Fitting a nanobody to the strands and loops of a thioredoxin-like protein

The surface this nanobody covered was a patch of beta strands and neighboring loops on a thioredoxin-like fold domain-containing protein from a marine sediment metagenome. It was mostly polar, with a glutamate, a tyrosine and several lysines among its side chains. All structures and outcomes here were computed: each verdict came from a model's assessment of a predicted interface, with no laboratory measurement behind it.

Target sequence: MKPNKVSITIISIPDCPPCDKLKIIIDDLLANNKFLKKYVTEVSIKRFSKKHNEFPVFQIYNNETGNLVYEVIGCYGQATVFWKLIKWIMPNGK

Starting nanobody: EVQLVESGGGVVQPGGSLRLSCVASRISVRDNFMAWYRQTPGNQRDWLATITIKGNTFYADSVKGRFTVSRDNAKNTVYLQMNSLRPEDTALYYCRDNSDDYWGQGTLVTVSS

Modelled complex:
Amino acid sequence: MKPNKVSITIISIPDCPPCDKLKIIIDDLLANNKFLKKYVTEVSIKRFSKKHNEFPVFQIYNNETGNLVYEVIGCYGQATVFWKLIKWIMPNGK
Amino acid sequence: EVQLVESGGGVVQPGGSLRLSCVASRISVRDNFMAWYRQTPGNQRDWLATITIKGNTFYADSVKGRFTVSRDNAKNTVYLQMNSLRPEDTALYYCRDNSDDYWGQGTLVTVSS
């Protein structure tokens, strides 16, 4: 099965150190891992969400369906973010 | 009260073209993953195309090369340009905000000679 291409969205607010930290973690992962760089095609910052009251919100979309496949609130360490990305990039059906 | 309103459906001959529009209210098409789907009677809705927040586009194999998704952020509108239409493209076409899971009501496309 082929790996999936995914997109990351970070929902952020002004003056949010954990939001900034999550962005740095994601940037570091993509800069230092060629596999992730190939399969994470987009990282976007969304400046607000009426549906969320805690931030950051880390989102993963499957590019080949457009679906939001993963959403979690908070900033996790680099290893945790890495394995969340691998889970949704690696083949698991459609 | 998010609303997605599709338009531009109609009857067209095989080989023809149509452009569908999806005007959004209460969300910004710039800030969300927007997608087009279609549905024939008795079947699930089939994904056709996505436009991402940064404007990248992705297509189902069945429409790749014939359909083009685009958007106009100033008009808060997403488009589906459909070329080289075939009878099997006859369906109810839906716009969806995949980020927030909102659906339009659909616009009917009939491809018939």

Numbering runs sequentially along each chain and follows no antibody scheme. Substitutions were always in the nanobody, and each variant was compared with the parent sequence, meaning the best design up to that point.

At the start, the nanobody's CDR2 loop gathered around target E42, while CDR1 reached target S7, K46 and Y61. CDR3 touched target K51, Y61, G66 and N67, and framework residue W47 lay against target E64 and T65.

Variant 1. F33M+F58H replaced two phenylalanines: F33 in CDR1 had rested on target S7 and Y61, and F58 in CDR2 on target N63. The pair was computed to be unfavorable. M33 kept Y61 but lost S7, H58 stayed on N63, and the nanobody's T50 left target G66. Less nonpolar coverage may have been the cost, though neither substitution could be blamed individually.

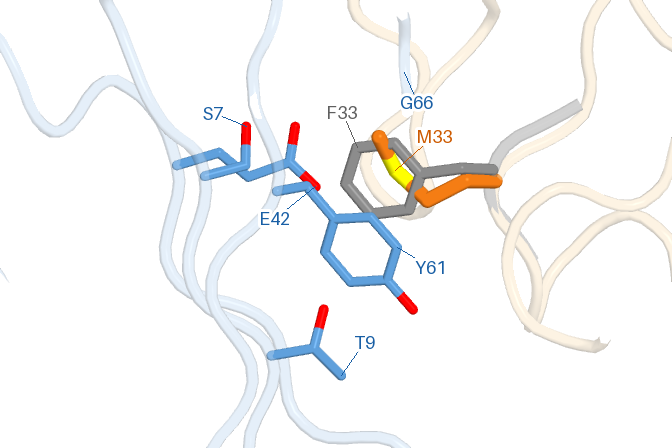
F33M near target S7, T9 and Y61, with the old side chain in gray, the new one in orange and target residues in blue. In every panel, a dashed line is a polar contact in that particular model; some don't hold up in repeat predictions, and the text doesn't count them.

Variant 2. F33R+S99G altered both residues beside target Y61: F33 had packed against it and target S7, while S99 in CDR3 had hydrogen-bonded to it. The result was computed to be essentially neutral, and the parent sequence stayed. R33 still lay on Y61 and added a hydrogen bond to target N63, whereas G99 only grazed the surface. Hydrogen bonds to target T65 and N67 disappeared elsewhere, so gains and losses may have canceled.

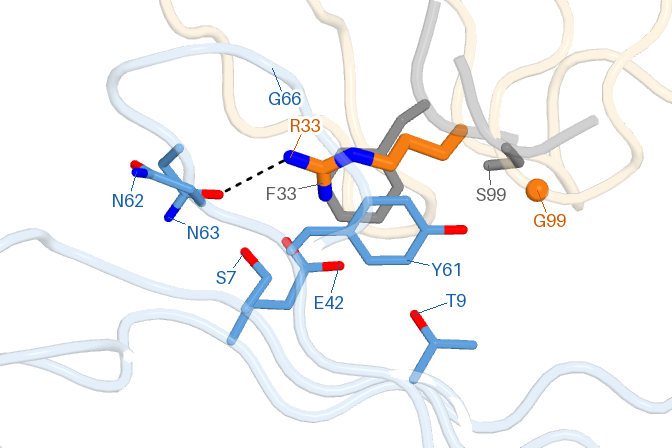
F33R and S99G, shown with target residues including S7, Y61 and N63.

Variant 3. In D31Y+T50L+K54R, CDR1's D31 had only brushed target K46. In CDR2, T50 had sat on target G66, and K54 had engaged target E42 and the V43 backbone. This set was computed to be unfavorable. Yet Y31 gained a backbone hydrogen bond to K46, L50 covered target N63 as well as G66, and R54 kept the lysine's contacts. The nanobody's W47 lost its hydrogen bond to target T65, but the contacts offered no clear explanation.

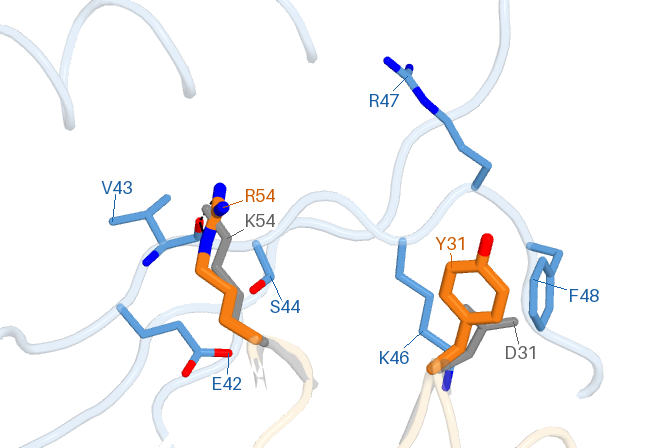
K54R and D31Y beside target E42, V43, S44 and K46.

Variant 4. N98Q+S99V+D100Y rewrote the middle of CDR3. N98 had hydrogen-bonded to the backbone of target G66, S99 had bonded to target Y61, and D100 had lain against target K51. The change was computed to be strongly unfavorable, with no reliable binding pose. Removing a hydroxyl and a negative charge while adding bulk may have spoiled the loop's fit.

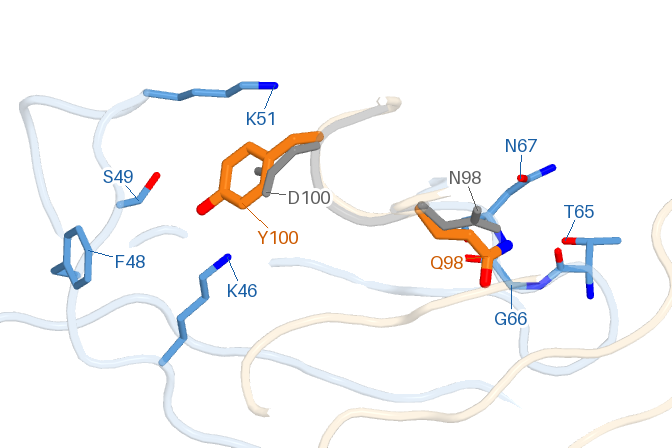
N98Q and D100Y overlaid on the parent's pose, near target K46, K51 and G66.

Variant 5. F33W+T52S+D100F touched all three loops. F33 had covered target S7 and Y61, T52 had hydrogen-bonded to target E42, and D100 had met target K51. Together they were computed to be highly unfavorable, and the model could not place the nanobody with confidence. Crowding at position 33 or the loss of an acid near the target's lysines could have contributed.

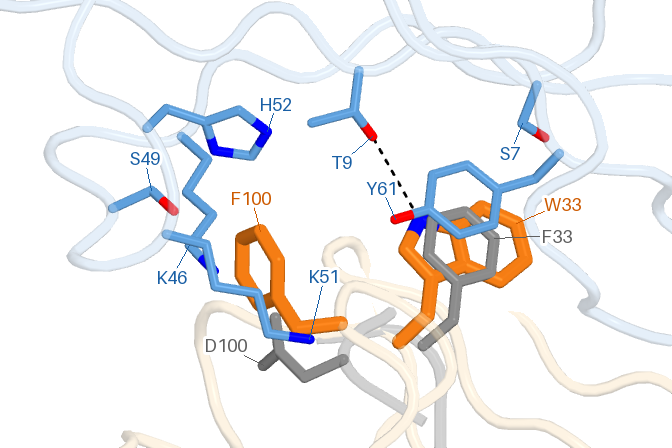
F33W and D100F with target S7, K46, K51 and Y61.

Variant 6. D31W+D100S exchanged two aspartates, D31 at the fringe of target K46 and D100 against target K51. The outcome was computed to be unfavorable. W31 packed on K46 and bonded to it through its own backbone, while S100 kept a backbone hydrogen bond to K51 but lost the packing. Giving up two negative charges beside lysines plausibly outweighed the new contact.

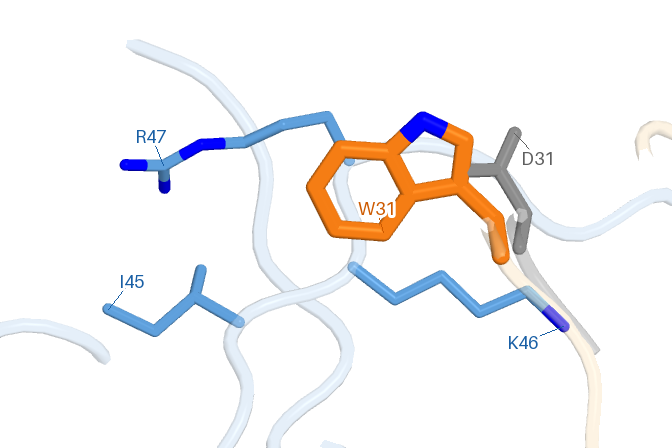
D31W next to target I45, K46 and R47.

Variant 7. D31Y+F58Q+R96Y replaced D31, scarcely in contact with target K46; F58, which lay on target N63; and CDR3's R96, hydrogen-bonded to target N67. The combination was computed to be very unfavorable. No dependable pose emerged, leaving the cause open, although losing the ring at position 58 was one candidate.

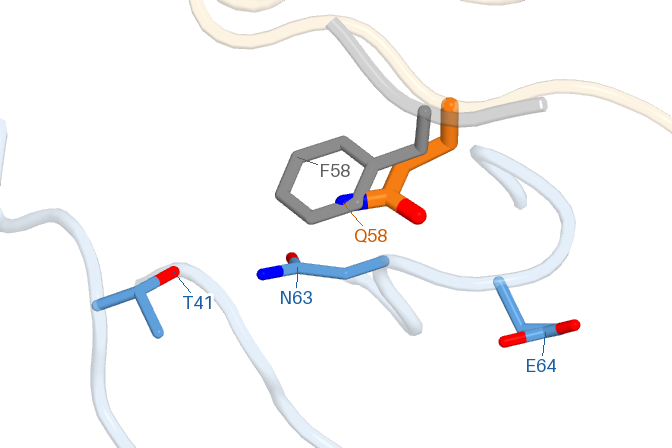
F58Q near target T41, N63 and E64.

Variant 8. F33M+N98L+Y102F changed F33, on target S7 and Y61, along with two CDR3 residues: N98, bonded to the target G66 backbone, and Y102, just within reach of target K51. This trio was computed to be favorable and became the parent sequence. M33 held Y61, L98 made only faint contact, and F102 packed on target K50, as did framework V2. Hydrogen bonds to target T65, G66 and N67 were lost, but the nanobody's unchanged D100 now formed a salt bridge with target K46 and hydrogen bonds to target S49 and the K50 backbone. That resettling of CDR3 may explain the gain. F33M had also appeared in the unfavorable variant 1, so its own contribution was uncertain.

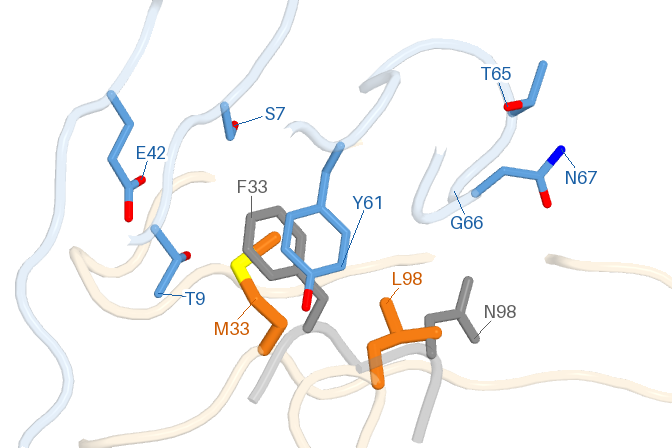
F33M and N98L with target S7, Y61, G66 and N67.

Variant 9. F58M+D100S replaced the ring lying on target N63 and the aspartate now engaging target K46, S49 and K50. It was computed to be strongly unfavorable, and no trustworthy pose was found. Serine is uncharged and cannot form a salt bridge with K46, a likely cost, though F58M may have shared the responsibility.

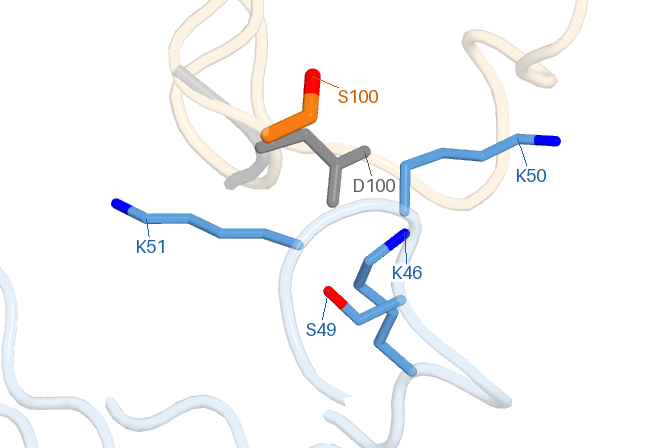
D100S superimposed on the parent's pose, beside target K46, S49, K50 and K51.

Variant 10. With D31Y+M33I+D100T, the residues replaced were D31, skimming target K46; M33, on target Y61; and D100, salt-bridged to K46. The effect was computed to be heavily unfavorable, leaving the nanobody's placement unresolved. Threonine lacks the charge for that bridge, and branched isoleucine may have fitted beside Y61 less easily than methionine.

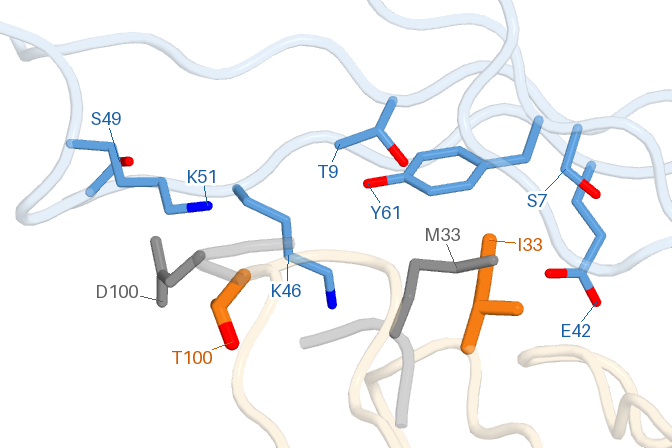
D100T and M33I among target K46, S49, K51 and Y61.

Variant 11. M33L+D101R changed the methionine on target Y61 and a CDR3 aspartate that hardly touched target K51. These were computed to be very unfavorable, with no convincing complex. Swapping a negative charge for a positive one near the target's lysine-bearing loop may have caused repulsion, but the leucine was not tested separately.

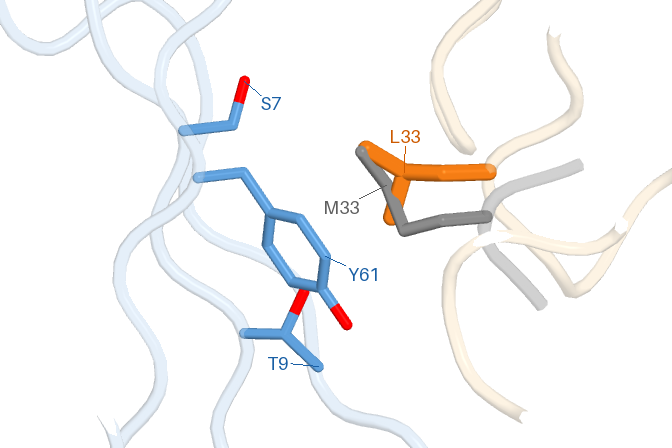
M33L near target S7, T9 and Y61.

Variant 12. F58W+D100E enlarged F58, which lay on target N63, and lengthened D100, the partner of target K46, S49 and K50. The pair was computed to be favorable and was carried forward in the parent sequence. W58 spread across target K5, T41 and N63. E100 kept the salt bridge and hydrogen bonds, added packing on K46 and S49, and reached the backbone of target K51, while the nanobody's K54 lost its bond to target V43. Both substitutions preserved their chemistry while extending their reach, which probably helped, though the credit could not be divided.

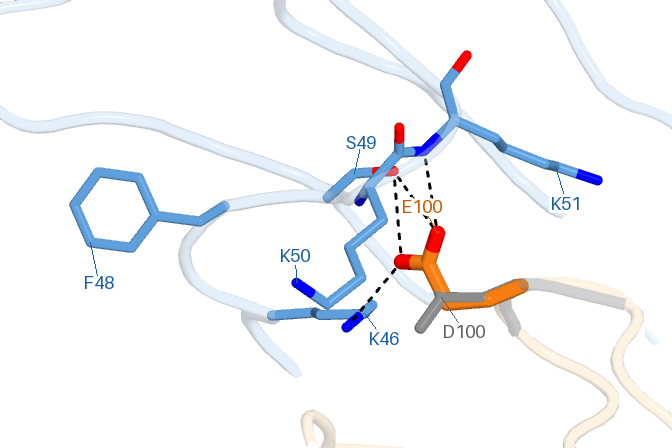
D100E with target K46, F48, S49, K50 and K51.

Variant 13. I27Q+S99R replaced CDR1's I27, which rested on target K50, and S99, which by then lay against target K46. The variant was computed to be strongly unfavorable and yielded no credible pose. An arginine so close to K46 may have repelled it or competed for the nanobody's E100.

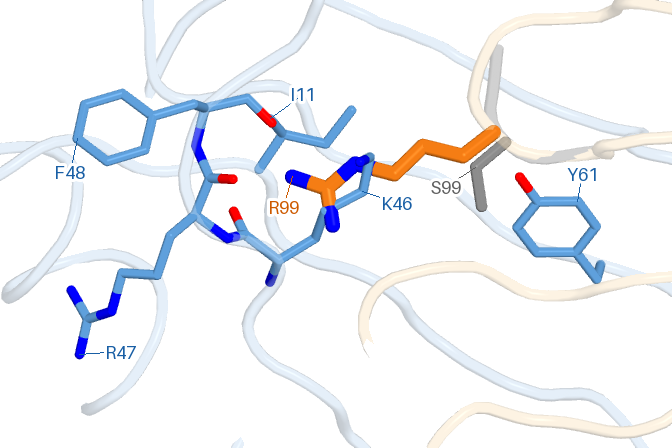
S99R laid over the parent's pose, near target K46, R47, F48 and Y61.

Variant 14. R26I+K54Y+N56Q changed CDR1's R26, barely in contact with target K50, and two CDR2 residues: K54, on target E42 and S44, and N56, hydrogen-bonded to E42. The result was computed to be highly unfavorable, and the pose shifted. I26 made no consistent contact and Y54 kept the lysine's contacts, but Q56 moved its hydrogen bonding to target T41, while the nanobody's W58 lost target K5 and T41. The longer amide may have displaced the tryptophan, and removing a positive charge beside E42 could also have mattered.

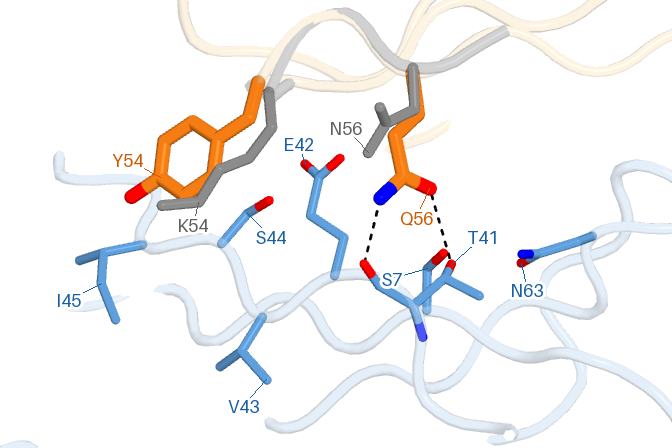
K54Y and N56Q beside target T41, E42, V43 and S44.

Variant 15. T52Y+I53R altered neighbors in CDR2. T52 had hydrogen-bonded to target E42, while I53 had bonded to it through the backbone and packed on target S44. They were computed to be very unfavorable, and the model settled on no reliable arrangement. These larger side chains may not have fitted where the loop lay close to the target strand.

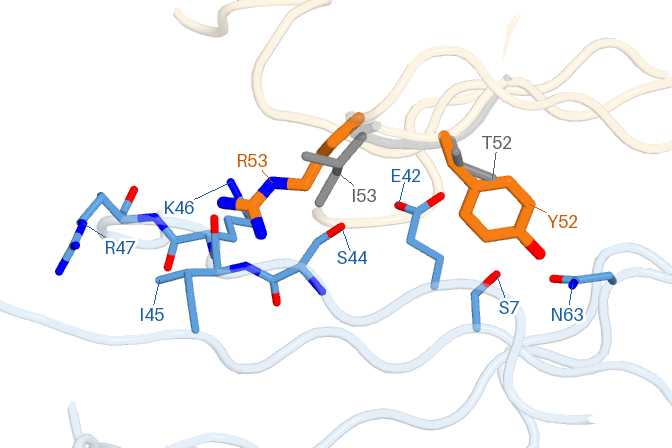
I53R and T52Y overlaid on the parent's pose, with target E42, S44 and K46.

Variant 16. D31Y+K54W put aromatic rings in place of D31, at the edge of target K46, and K54, against target E42 and S44. This was computed to be strongly unfavorable, without a dependable pose. Each substitution removed a charge opposite to that of its target neighbor, which may have cost some attraction.

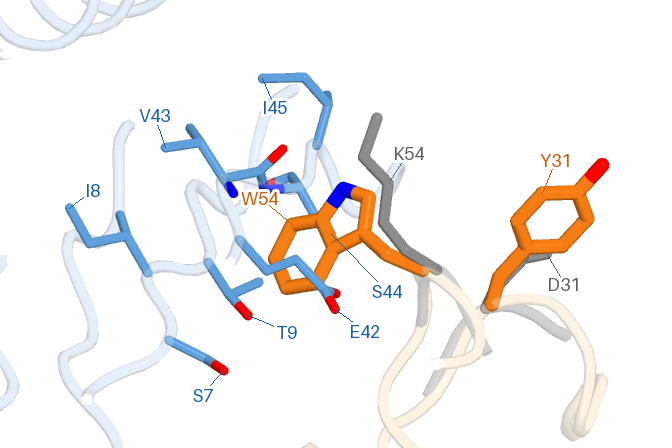
K54W and D31Y placed on the parent's pose, near target E42, V43, S44 and I45.

Variant 17. W58Y+S99G+E100Y replaced W58, spanning target K5, T41 and N63; S99, on target K46; and E100, salt-bridged to K46 and bonded to the adjoining target loop. The set was computed to be heavily unfavorable. Y58 hydrogen-bonded to T41 and N63 but lost K5, G99 made a backbone bond to target K51, and Y100 merely packed on K51. New contacts appeared elsewhere, including hydrogen bonds to the target N63 and T65 backbones, but they apparently could not replace the glutamate's network.

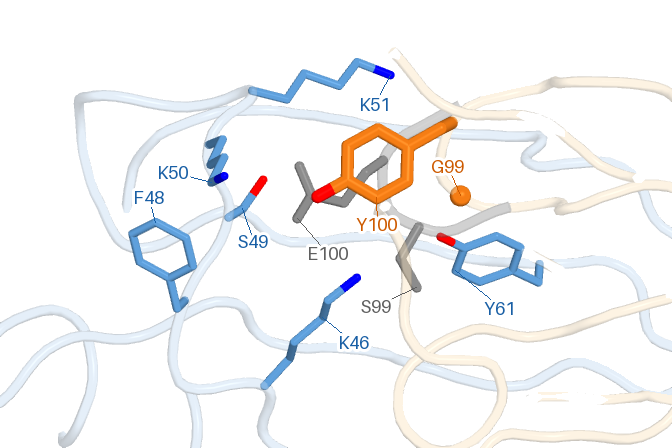
E100Y and S99G with target K46, S49, K50 and K51.

Variant 18. T52N+L98Y+S99E changed T52, bonded to target E42; L98, lightly touching target Y61 and G66; and S99, against target K46. The combination was computed to be very unfavorable, and its pose was too uncertain to interpret. An extra acid near K46 was not enough here, perhaps because the larger side chains crowded the interface.

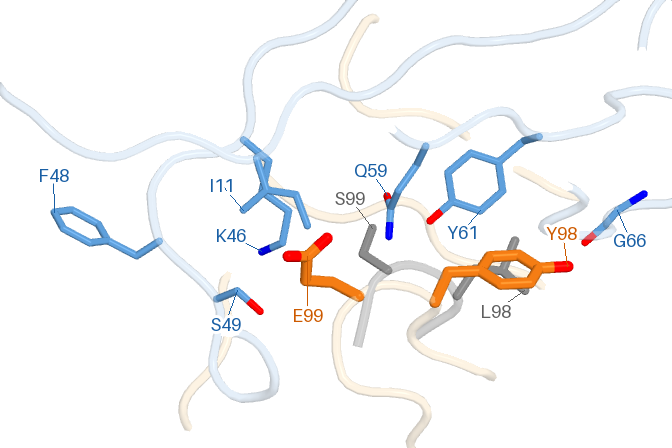
L98Y and S99E superimposed on the parent's pose, near target K46, Y61 and G66.

The best design overall was variant 12, carrying F33M+F58W+N98L+D100E+Y102F. It was computed to be far more favorable than the starting nanobody, with a confidently predicted interface.

Final nanobody: EVQLVESGGGVVQPGGSLRLSCVASRISVRDNMMAWYRQTPGNQRDWLATITIKGNTWYADSVKGRFTVSRDNAKNTVYLQMNSLRPEDTALYYCRDLSEDFWGQGTLVTVSS

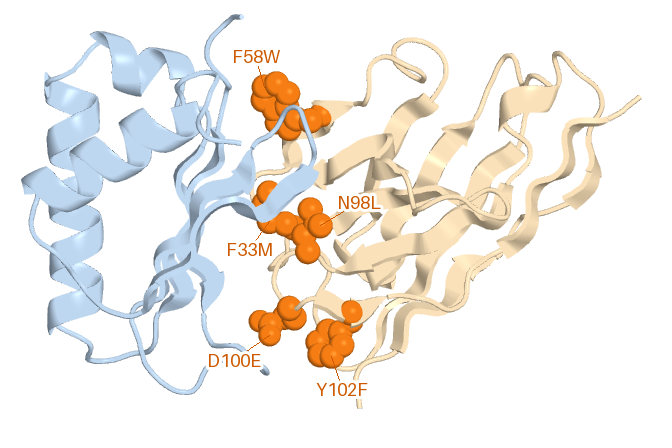
The whole final complex, with the target in pale blue, the nanobody in pale orange and the side chains that differ from the start as orange spheres.

The predictions favored a binder that held both target E42 and the stretch from target K46 to K51. At nanobody position 100 they favored an acid, with glutamate pairing with K46 and hydrogen-bonding along the loop. Every variant with a neutral residue there was unfavorable, though each carried other substitutions too. Around E42, they favored keeping the nanobody's T52, I53, K54 and N56, which supplied side-chain and backbone hydrogen bonds.

Nonpolar packing completed the predicted interface: a broad aromatic at nanobody position 58 over target K5, T41 and N63, flexible M33 on target Y61, W47 on target E64 to G66, and V2 and I27 on target K50. Since substitutions always came in groups, the warnings are inferences. The predictions favored avoiding aromatics in place of the nanobody's D31, bulky residues at its positions 52 to 54, side chains larger than serine at 99, and added positive charge in CDR3 facing the target's lysines.